Student: The target is aldoketomutase from Alcaligenaceae: MARLIHTMIRVANLDASIAFYRKAFDLDEKHRLDFPSFTLVYLANDESPAEIELTFNKNQSEPYEHGTAYGHVAFSVEDLEATHAALQASGIHPTDLKQIEQNGHVARFFFVTDPDGYKIEVLQRGGHY

The starting minibinder is: GQAWIKAIENPENRELVLAGQEHFDVPFTEEDAKYLLKKYKKAKKIMRKLGMSTSIPNFFKNILYFFAQQ

This is the structural model for those sequences.
């Protein structure tokens, strides 16, 4: 039986990414591996054991291209409206709140974008989320 | 991938460089391999004190496994 333990993203500015995920989602640095040519940082909080792995290549001079197939990762939050307001106040610029209902399934959500352009879905906790 | 391998000066480090590229999914360098080997010597001493053993045929895998646990 498998457990999903992390998602890795490559980042151009390690400190900017650490600050973004702490501010937006209360993710804290749990581990760091620092090599001569790269650094790995593992971010999590007490809501889940799952981590975001930040990969910072020290010799990378260009922004990363995400291609056409990248989608997003998602977080659920206890209070979507409060989270949205807090993110706006912090300058993170979330999209407008939206709701979709199909077959009795309700998704209330918005998106934010991290420093490297990775899209992140934020959903109201409850039901499937 | 393969573009990450071209500047290996000491062939003895090649296998560790390739294993590092596979494990970390980064352009792992010979400098990174030397750094890992240095940390492994310290870690191996600690593992012996704790009664831990490693498989000789999987030396490079054991180095990466131990490093990932710190």
């Amino acid at each position: 039986m498998a457990r999903l333990i992390h998602t890795m993203i490559r980042v151009a500015n390690l400190d900017a990414s650490i600050a973004f995920y702490r501010k937006a989602f209360d993710l804290d640095e749990k581990h760091r591996l620092d090599f001569p040519s790269f650094t790995l940082v593992y971010l999590a909080n007490d809501e889940s054991p799952a981590e975001i792995e930040l990969t910072f290549n020290k010799n990378q001079s260009e922004p990363y291209e995400h291609g056409t197939a990248y989608g997003h990762v998602a977080f659920s939050v206890e209070d979507l409206e409060a989270t949205h307001a807090a993110l706006q106040a912090s300058g993170i610029h979330p999209t407008d709140l939206k709701q979709i209902e199909q077959n009795g399934h309700v998704a209330r959500f918005f998106f934010v974008t991290d420093p490297d352009g990775y899209k992140i879905e934020v959903l109201q906790r409850g039901g499937h989320y | 991938g393969q573009a990450w391998i071209k500047a290996i000066e000491n062939p003895e480090n090649r296998e560790l460089v390739l294993a590092g590229q596979e494990h970390f999914d980064v352009p792992f360098t010979e400098e990174d391999a030397k750094y890992l080997l240095k940390k492994y010597k310290k870690a191996k001493k600690i593992m012996r004190k704790l009664g831990m053993s490693t498989s000789i045929p999987n030396f490079f895998k054991n180095i990466l496994y131990f490093f990932a646990q710190q």

Tutor: Every structure and outcome here is computed, and none rests on a binding measurement.

Student: Suppose the binder carries D25E+D32K. Is it predicted to become a poorer binder?

Tutor: Yes, a far poorer one, with no reliable placement on the target. In the starting design, our reference, loop residue D25 forms a salt bridge with target R10, while D32 in helix 3 hydrogen-bonds to target S37 and its backbone. Lysine cannot accept hydrogen bonds as aspartate does, but either replacement could be responsible.

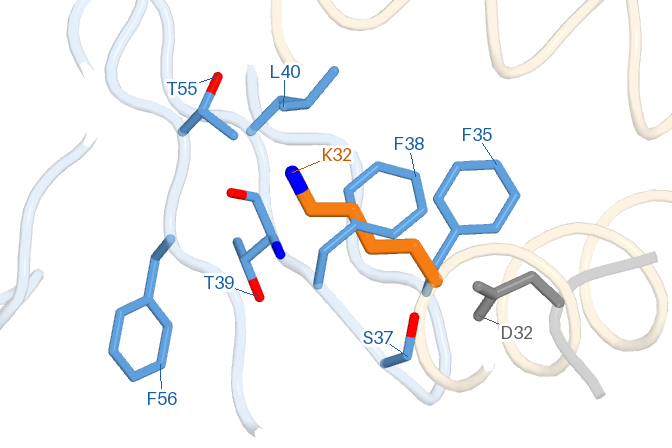
D32K overlaid on the reference pose near target F35, S37 and F38, with the old side chain gray, the new one orange and target residues blue. The close-ups each come from a single predicted structure, whose polar contacts are dashed; the description keeps to bonds found in a majority of the models.

Student: Would D32K+L36Y be a predicted gain or loss for binding?

Tutor: A large loss, leaving no trustworthy pose. Binder D32 and L36 both rest against target F35. Tyrosine may crowd that ring, though the recurrence of D32K makes the missing aspartate a suspect.

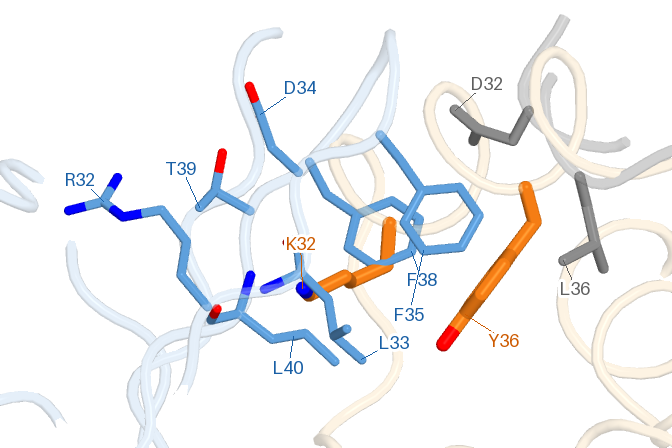
D32K+L36Y overlaid on the reference pose near target L33, F35 and F38.

Student: Is L36M+F67V worth synthesizing if I want tighter binding?

Tutor: Probably not; predicted binding looks unchanged. Binder M36 meets target F35 just as leucine does. In helix 4, V67 keeps the contact with target F35 but no longer reaches L33. Both positions seem to allow some variety of hydrophobic side chain.

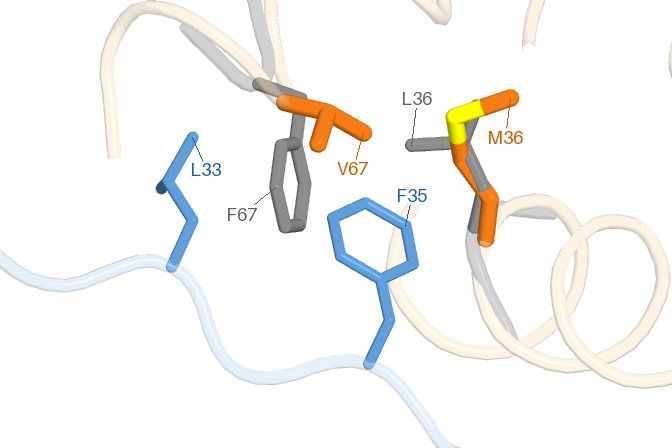
L36M+F67V beside target L33 and F35.

Student: Does the D32E+Y35H mutant bind less or more avidly than the reference in the model?

Tutor: Much less avidly, and its placement becomes uncertain. In the reference, binder Y35 lies against target F35 and P36 and hydrogen-bonds to the backbone of target D34, which the shorter histidine may not reach. Glutamate preserves the charge at binder position 32, but its extra carbon could misalign the bonds to target S37.

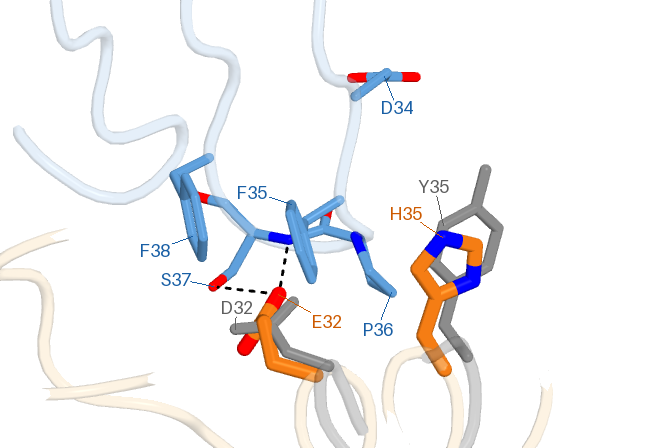
D32E+Y35H near target D34, F35, P36 and S37.

Student: With P27S+D32F+Y35F+F67W, should I expect a poorer binder?

Tutor: Yes, much poorer; the model finds no convincing complex. Binder P27 normally touches target N57, and F67 touches target L33 and F35. The new phenylalanines at binder positions 32 and 35 cannot make the old side-chain hydrogen bonds, although four simultaneous replacements obscure the cause.

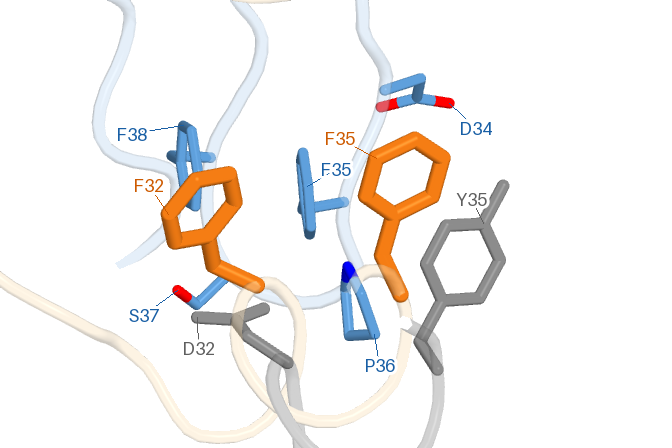
D32F+Y35F overlaid on the reference pose along target D34 to F38.

Student: Is D32A+L36M a computed gain or loss?

Tutor: A large loss, with no dependable pose. This mutant is informative because L36M is tolerated alongside F67V, which points to D32A. Alanine is too small to crowd anything, so the likely cost is losing aspartate's hydrogen bonds to target S37 and its fit against target F35 and F38.

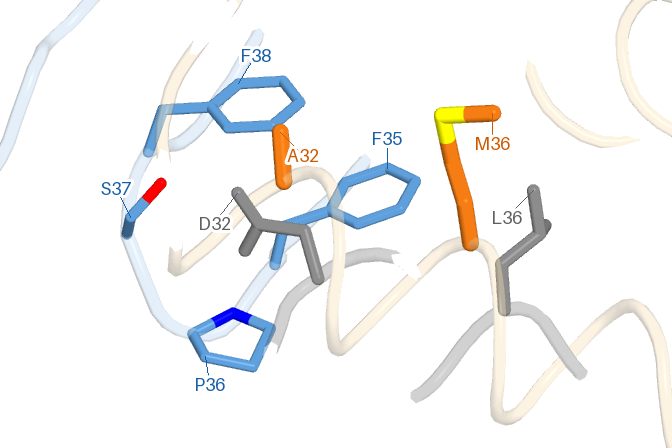
D32A+L36M overlaid on the reference pose near target F35, S37 and F38.

Student: For tighter binding, is A7K+F24Y+Y35V+L64K worth making?

Tutor: Yes, likely worth it: predicted binding is far better, and this becomes the reference. Binder L64 has no stable target contact, whereas K64 lies along target H31 and Y42 and forms a salt bridge with E51. Lysine suits such a spot, offering a hydrocarbon stem to the rings and a positive tip to the acid.

Binder Y24 keeps target F35, F38 and L40 and adds L33, which binder I63 now touches too. Binder V35 gives up the hydrogen bond to target D34 but keeps F35 and P36, and K7 makes no lasting contact. The salt bridge is an attractive explanation, but no replacement is isolated.

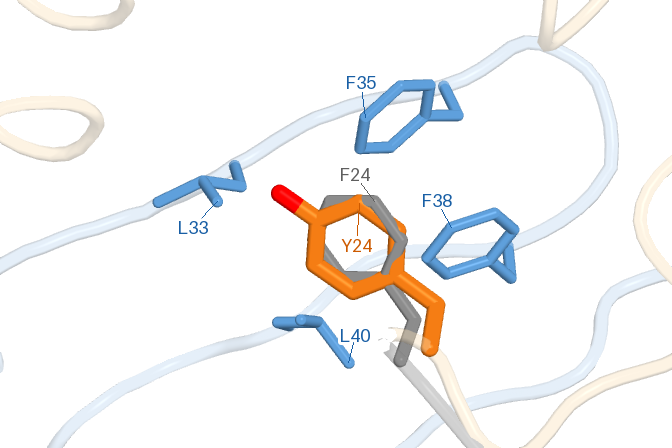
F24Y among target L33, F35, F38 and L40.

Student: Is F28W+D32F predicted to bind less or more avidly than this reference?

Tutor: Far less avidly, without a settled pose. Binder F28 sits in the loop against target F35 and F38, where tryptophan may be too bulky. D32F also removes the group that hydrogen-bonds to target S37, so extra aromatic surface does not appear to compensate.

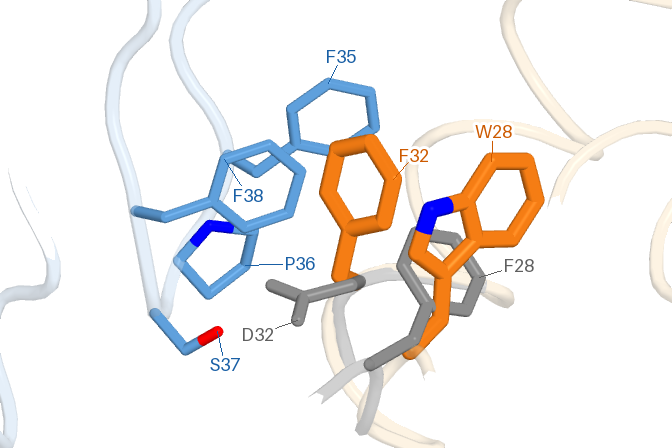
F28W+D32F overlaid on the reference pose near target F35, S37 and F38.

Student: Suppose F28E+D32T+K64R+F67Y are present. Does modelled binding get poorer?

Tutor: Yes, by a wide margin, and the binder has no credible placement. F28E would put a charge beside target F35 and F38, and D32T removes the aspartate again. With those present, we cannot judge whether binder R64 could pair with target E51, or Y67 fit against target L33 and F35.

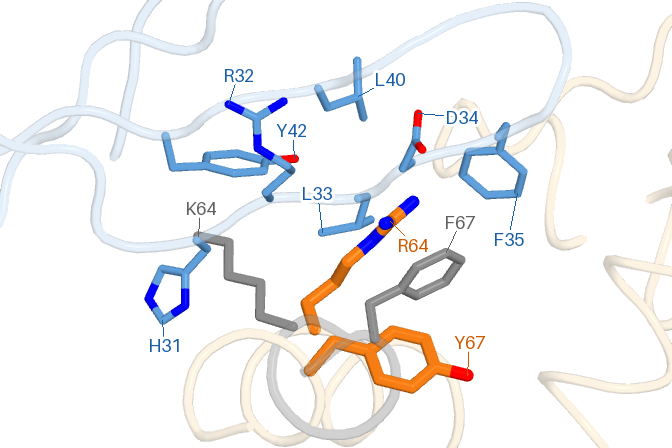
K64R+F67Y overlaid on the reference pose near target H31, L33, F35 and Y42.

Student: Would D25E+V26F+L36I+K64L count as a gain or a loss?

Tutor: A large predicted loss. Binder E25 retains the bonds to target R10, F26 adds target N57 to its F38 contact, and I36 still meets target F35. Binder L64, however, touches target H31 and L33 while losing Y42 and the E51 salt bridge, which plausibly contributes. Binder F28 also loses target F35, and I63 loses target L33.

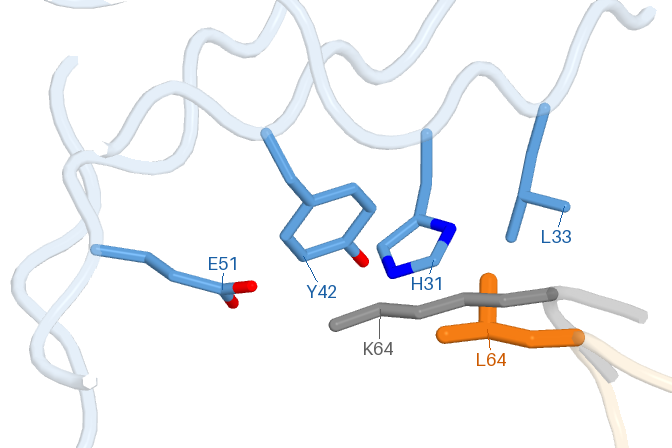
K64L beside target H31, L33, Y42 and E51.

Student: Is Y24F+Y65F worth synthesizing for tighter binding?

Tutor: Yes, it is predicted to bind better and becomes the reference. Binder F24 touches the same target residues as tyrosine, L33, F35, F38 and L40, so that reach does not require the hydroxyl. Binder position 65 has no stable contact either way. A plain ring may suit the hydrophobic patch better, but the contacts do not explain the gain or assign it to either replacement.

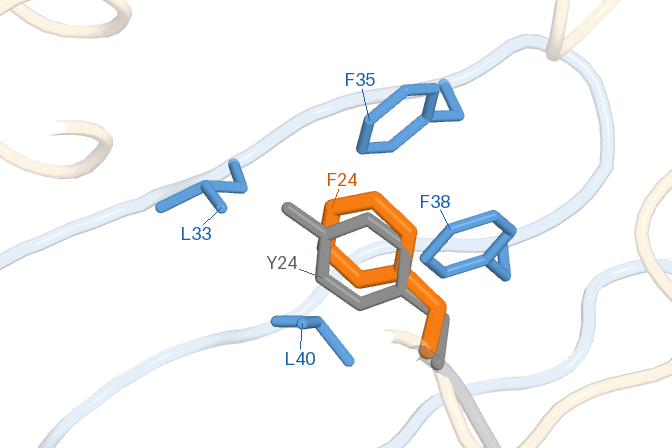
Y24F among target L33, F35, F38 and L40.

Student: How avidly does N10D+L16V bind compared with the reference?

Tutor: About equally avidly, by prediction, so the reference stays. Binder position 10 is in a loop and 16 is in helix 2, and neither engages the target consistently before or after.

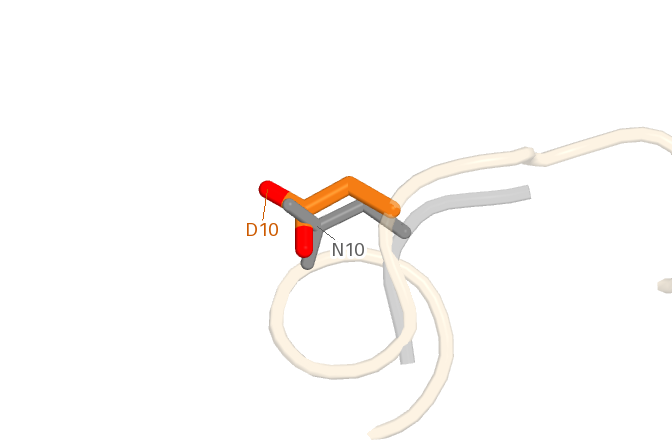
N10D, with no target residue near enough to draw.

Student: If the binder has F24I+D25E+K64L+F67N, is it expected to be poorer?

Tutor: Yes, far poorer, with no reliable pose. The mutant removes the rings of binder F24 and F67, both of which cover target L33 and F35, along with the lysine that pairs with target E51. It also lengthens the acid facing target R10. Any of these could contribute.

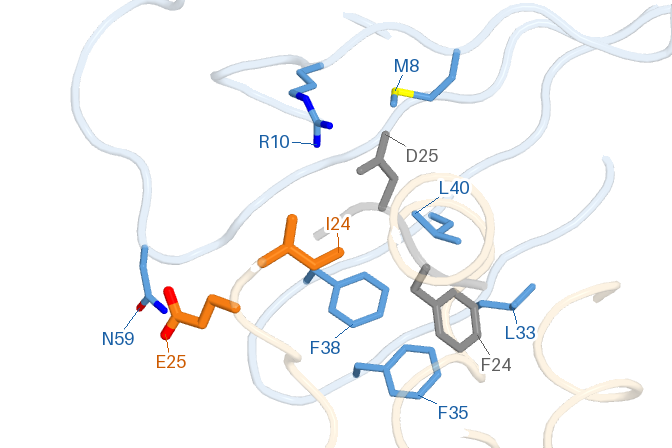
F24I+D25E overlaid on the reference pose near target R10, L33, F35 and F38.

Student: Gain or loss for F24G+D25F+V26Q+V35I?

Tutor: A large computed loss. The binder's loop seems to slip by one residue: G24 loses the target, F25 takes over target F35, F38 and L40, and Q26 inherits the backbone hydrogen bond to target R10. The R10 salt bridge disappears, as do binder F28's contacts with target F35 and F38. New contacts from binder P27 apparently cannot make up for this, while I35 keeps valine's partners.

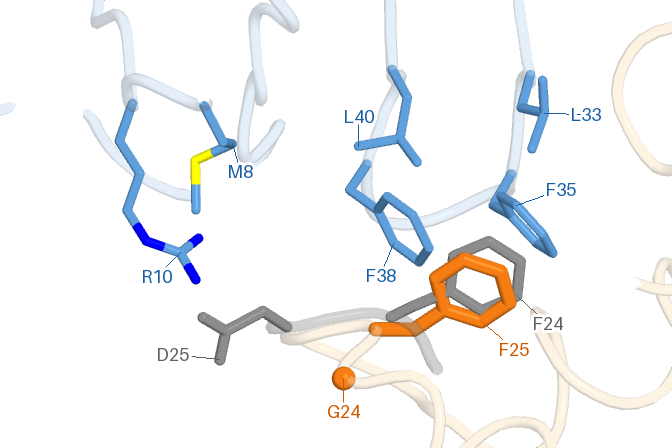
F24G+D25F near target R10, F35, F38 and L40.

Student: Would K39L+T54S+K64P+Q69N be worth making for tighter binding?

Tutor: No, it is predicted to bind worse. Of these binder positions, only 64 steadily contacts the target. Proline there keeps target H31, loses Y42 and E51, and may distort helix 4. Binder F67 gains target D34, but F28 loses target F35 and I63 loses target L33.

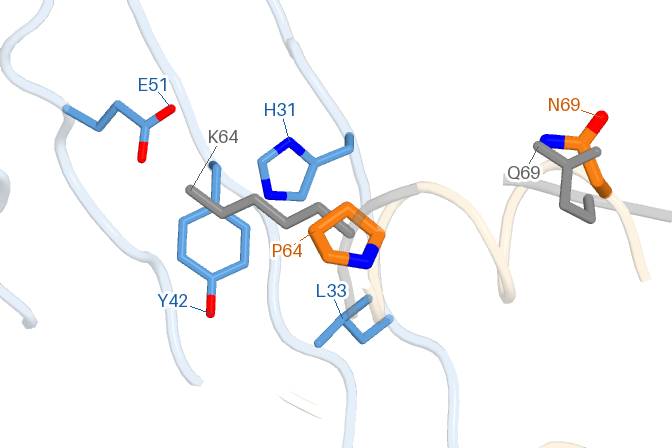
K64P+Q69N near target H31, L33, Y42 and E51.

Student: Does the model have L16V+F66L binding less or more avidly?

Tutor: Less avidly. Neither position holds a target contact, yet binder F28 loses target F35 and I63 loses target L33. Since L16V is tolerated alongside N10D, F66L is the likelier cause, perhaps through altered packing within the binder.

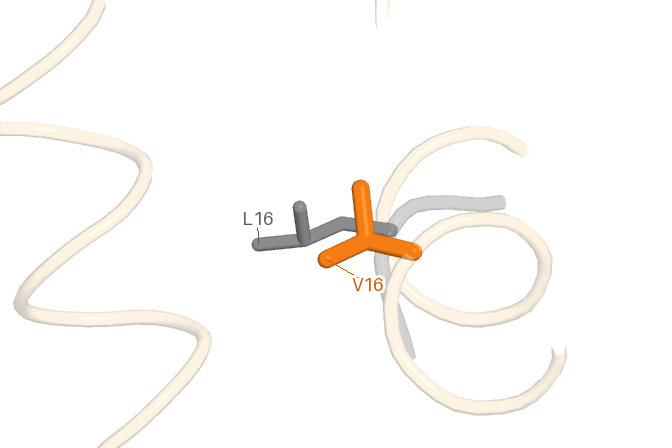
L16V, with no target residue near enough to draw.

Student: Suppose D25G+T29I+L50K+K64D are introduced. Is predicted binding poorer?

Tutor: Yes, much poorer. Binder G25 keeps the backbone hydrogen bond to target R10 but loses the salt bridge and the M8 contact. Binder D64 retains only target H31, and its charge probably repels target E51. Binder I29 settles against target S37 and D32 gains target P36, but F28 loses target F35, and K50 makes no steady contact. The two lost salt bridges are the most plausible cost.

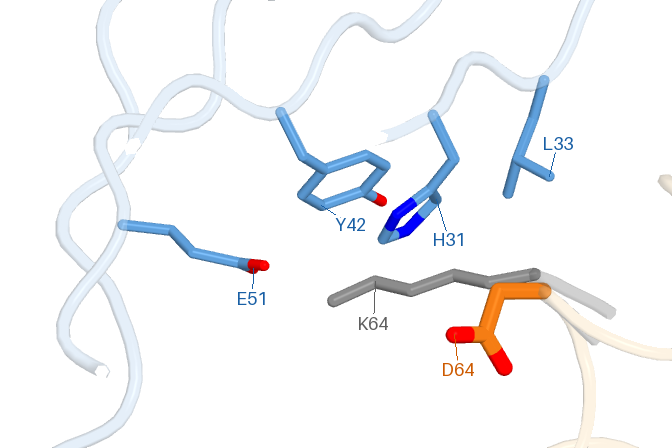
K64D beside target H31, L33, Y42 and E51.

Student: Is E9K+F66L a gain or a loss in the predictions?

Tutor: A loss. Neither position directly engages the target, but binder F28 again loses target F35. Both mutants containing F66L show this, suggesting that binder F66 supports the interface indirectly, though it is never replaced alone.

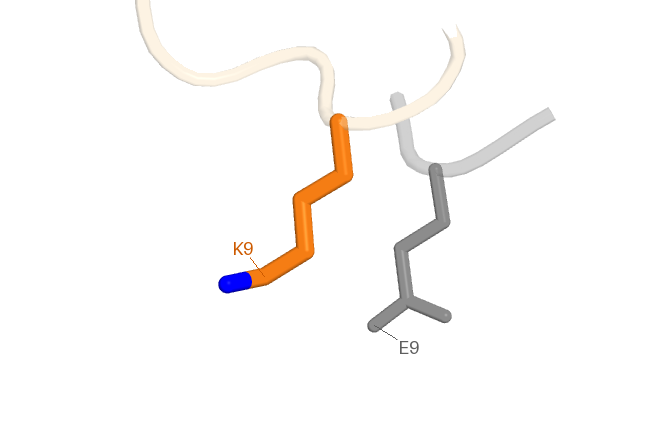
E9K, with no target residue near enough to draw.

Student: Which design is best overall?

Tutor: The reference reached with Y24F+Y65F. It differs from the start by A7K+Y35V+L64K+Y65F, is predicted to bind far better, and has a confidently modelled interface.

Its sequence is: GQAWIKKIENPENRELVLAGQEHFDVPFTEEDAKVLLKKYKKAKKIMRKLGMSTSIPNFFKNIKFFFAQQ

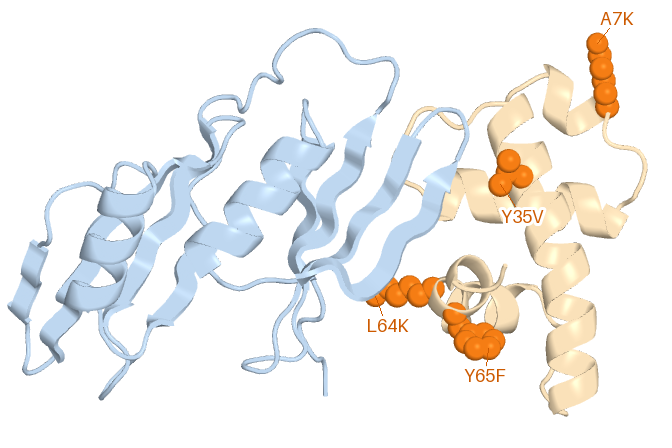
The whole final complex, with the target pale blue, the binder pale orange and side chains that differ from the start as orange spheres.

Student: What does this target want from a binder?

Tutor: The predictions favor hydrophobic cover for target L33, F35, F38 and L40. Binder F24 spans all four, helped by F28, V26, V35, L36, I63 and F67. An aromatic ring appears best at binder position 24, while 36 and 67 tolerate methionine and valine together.

Around that patch, they favor three polar anchors on the binder: an acid at 25 for target R10, aspartate at 32 for target S37, and lysine at 64 for target H31, Y42 and E51. Every mutant that replaces D32, even with glutamate, loses a reliable pose, and every one that replaces K64 fares worse, though always alongside other replacements.

They argue against giving up those anchors for hydrophobic bulk, placing an acid near target E51, or shrinking binder F66, which seems to matter without touching the target.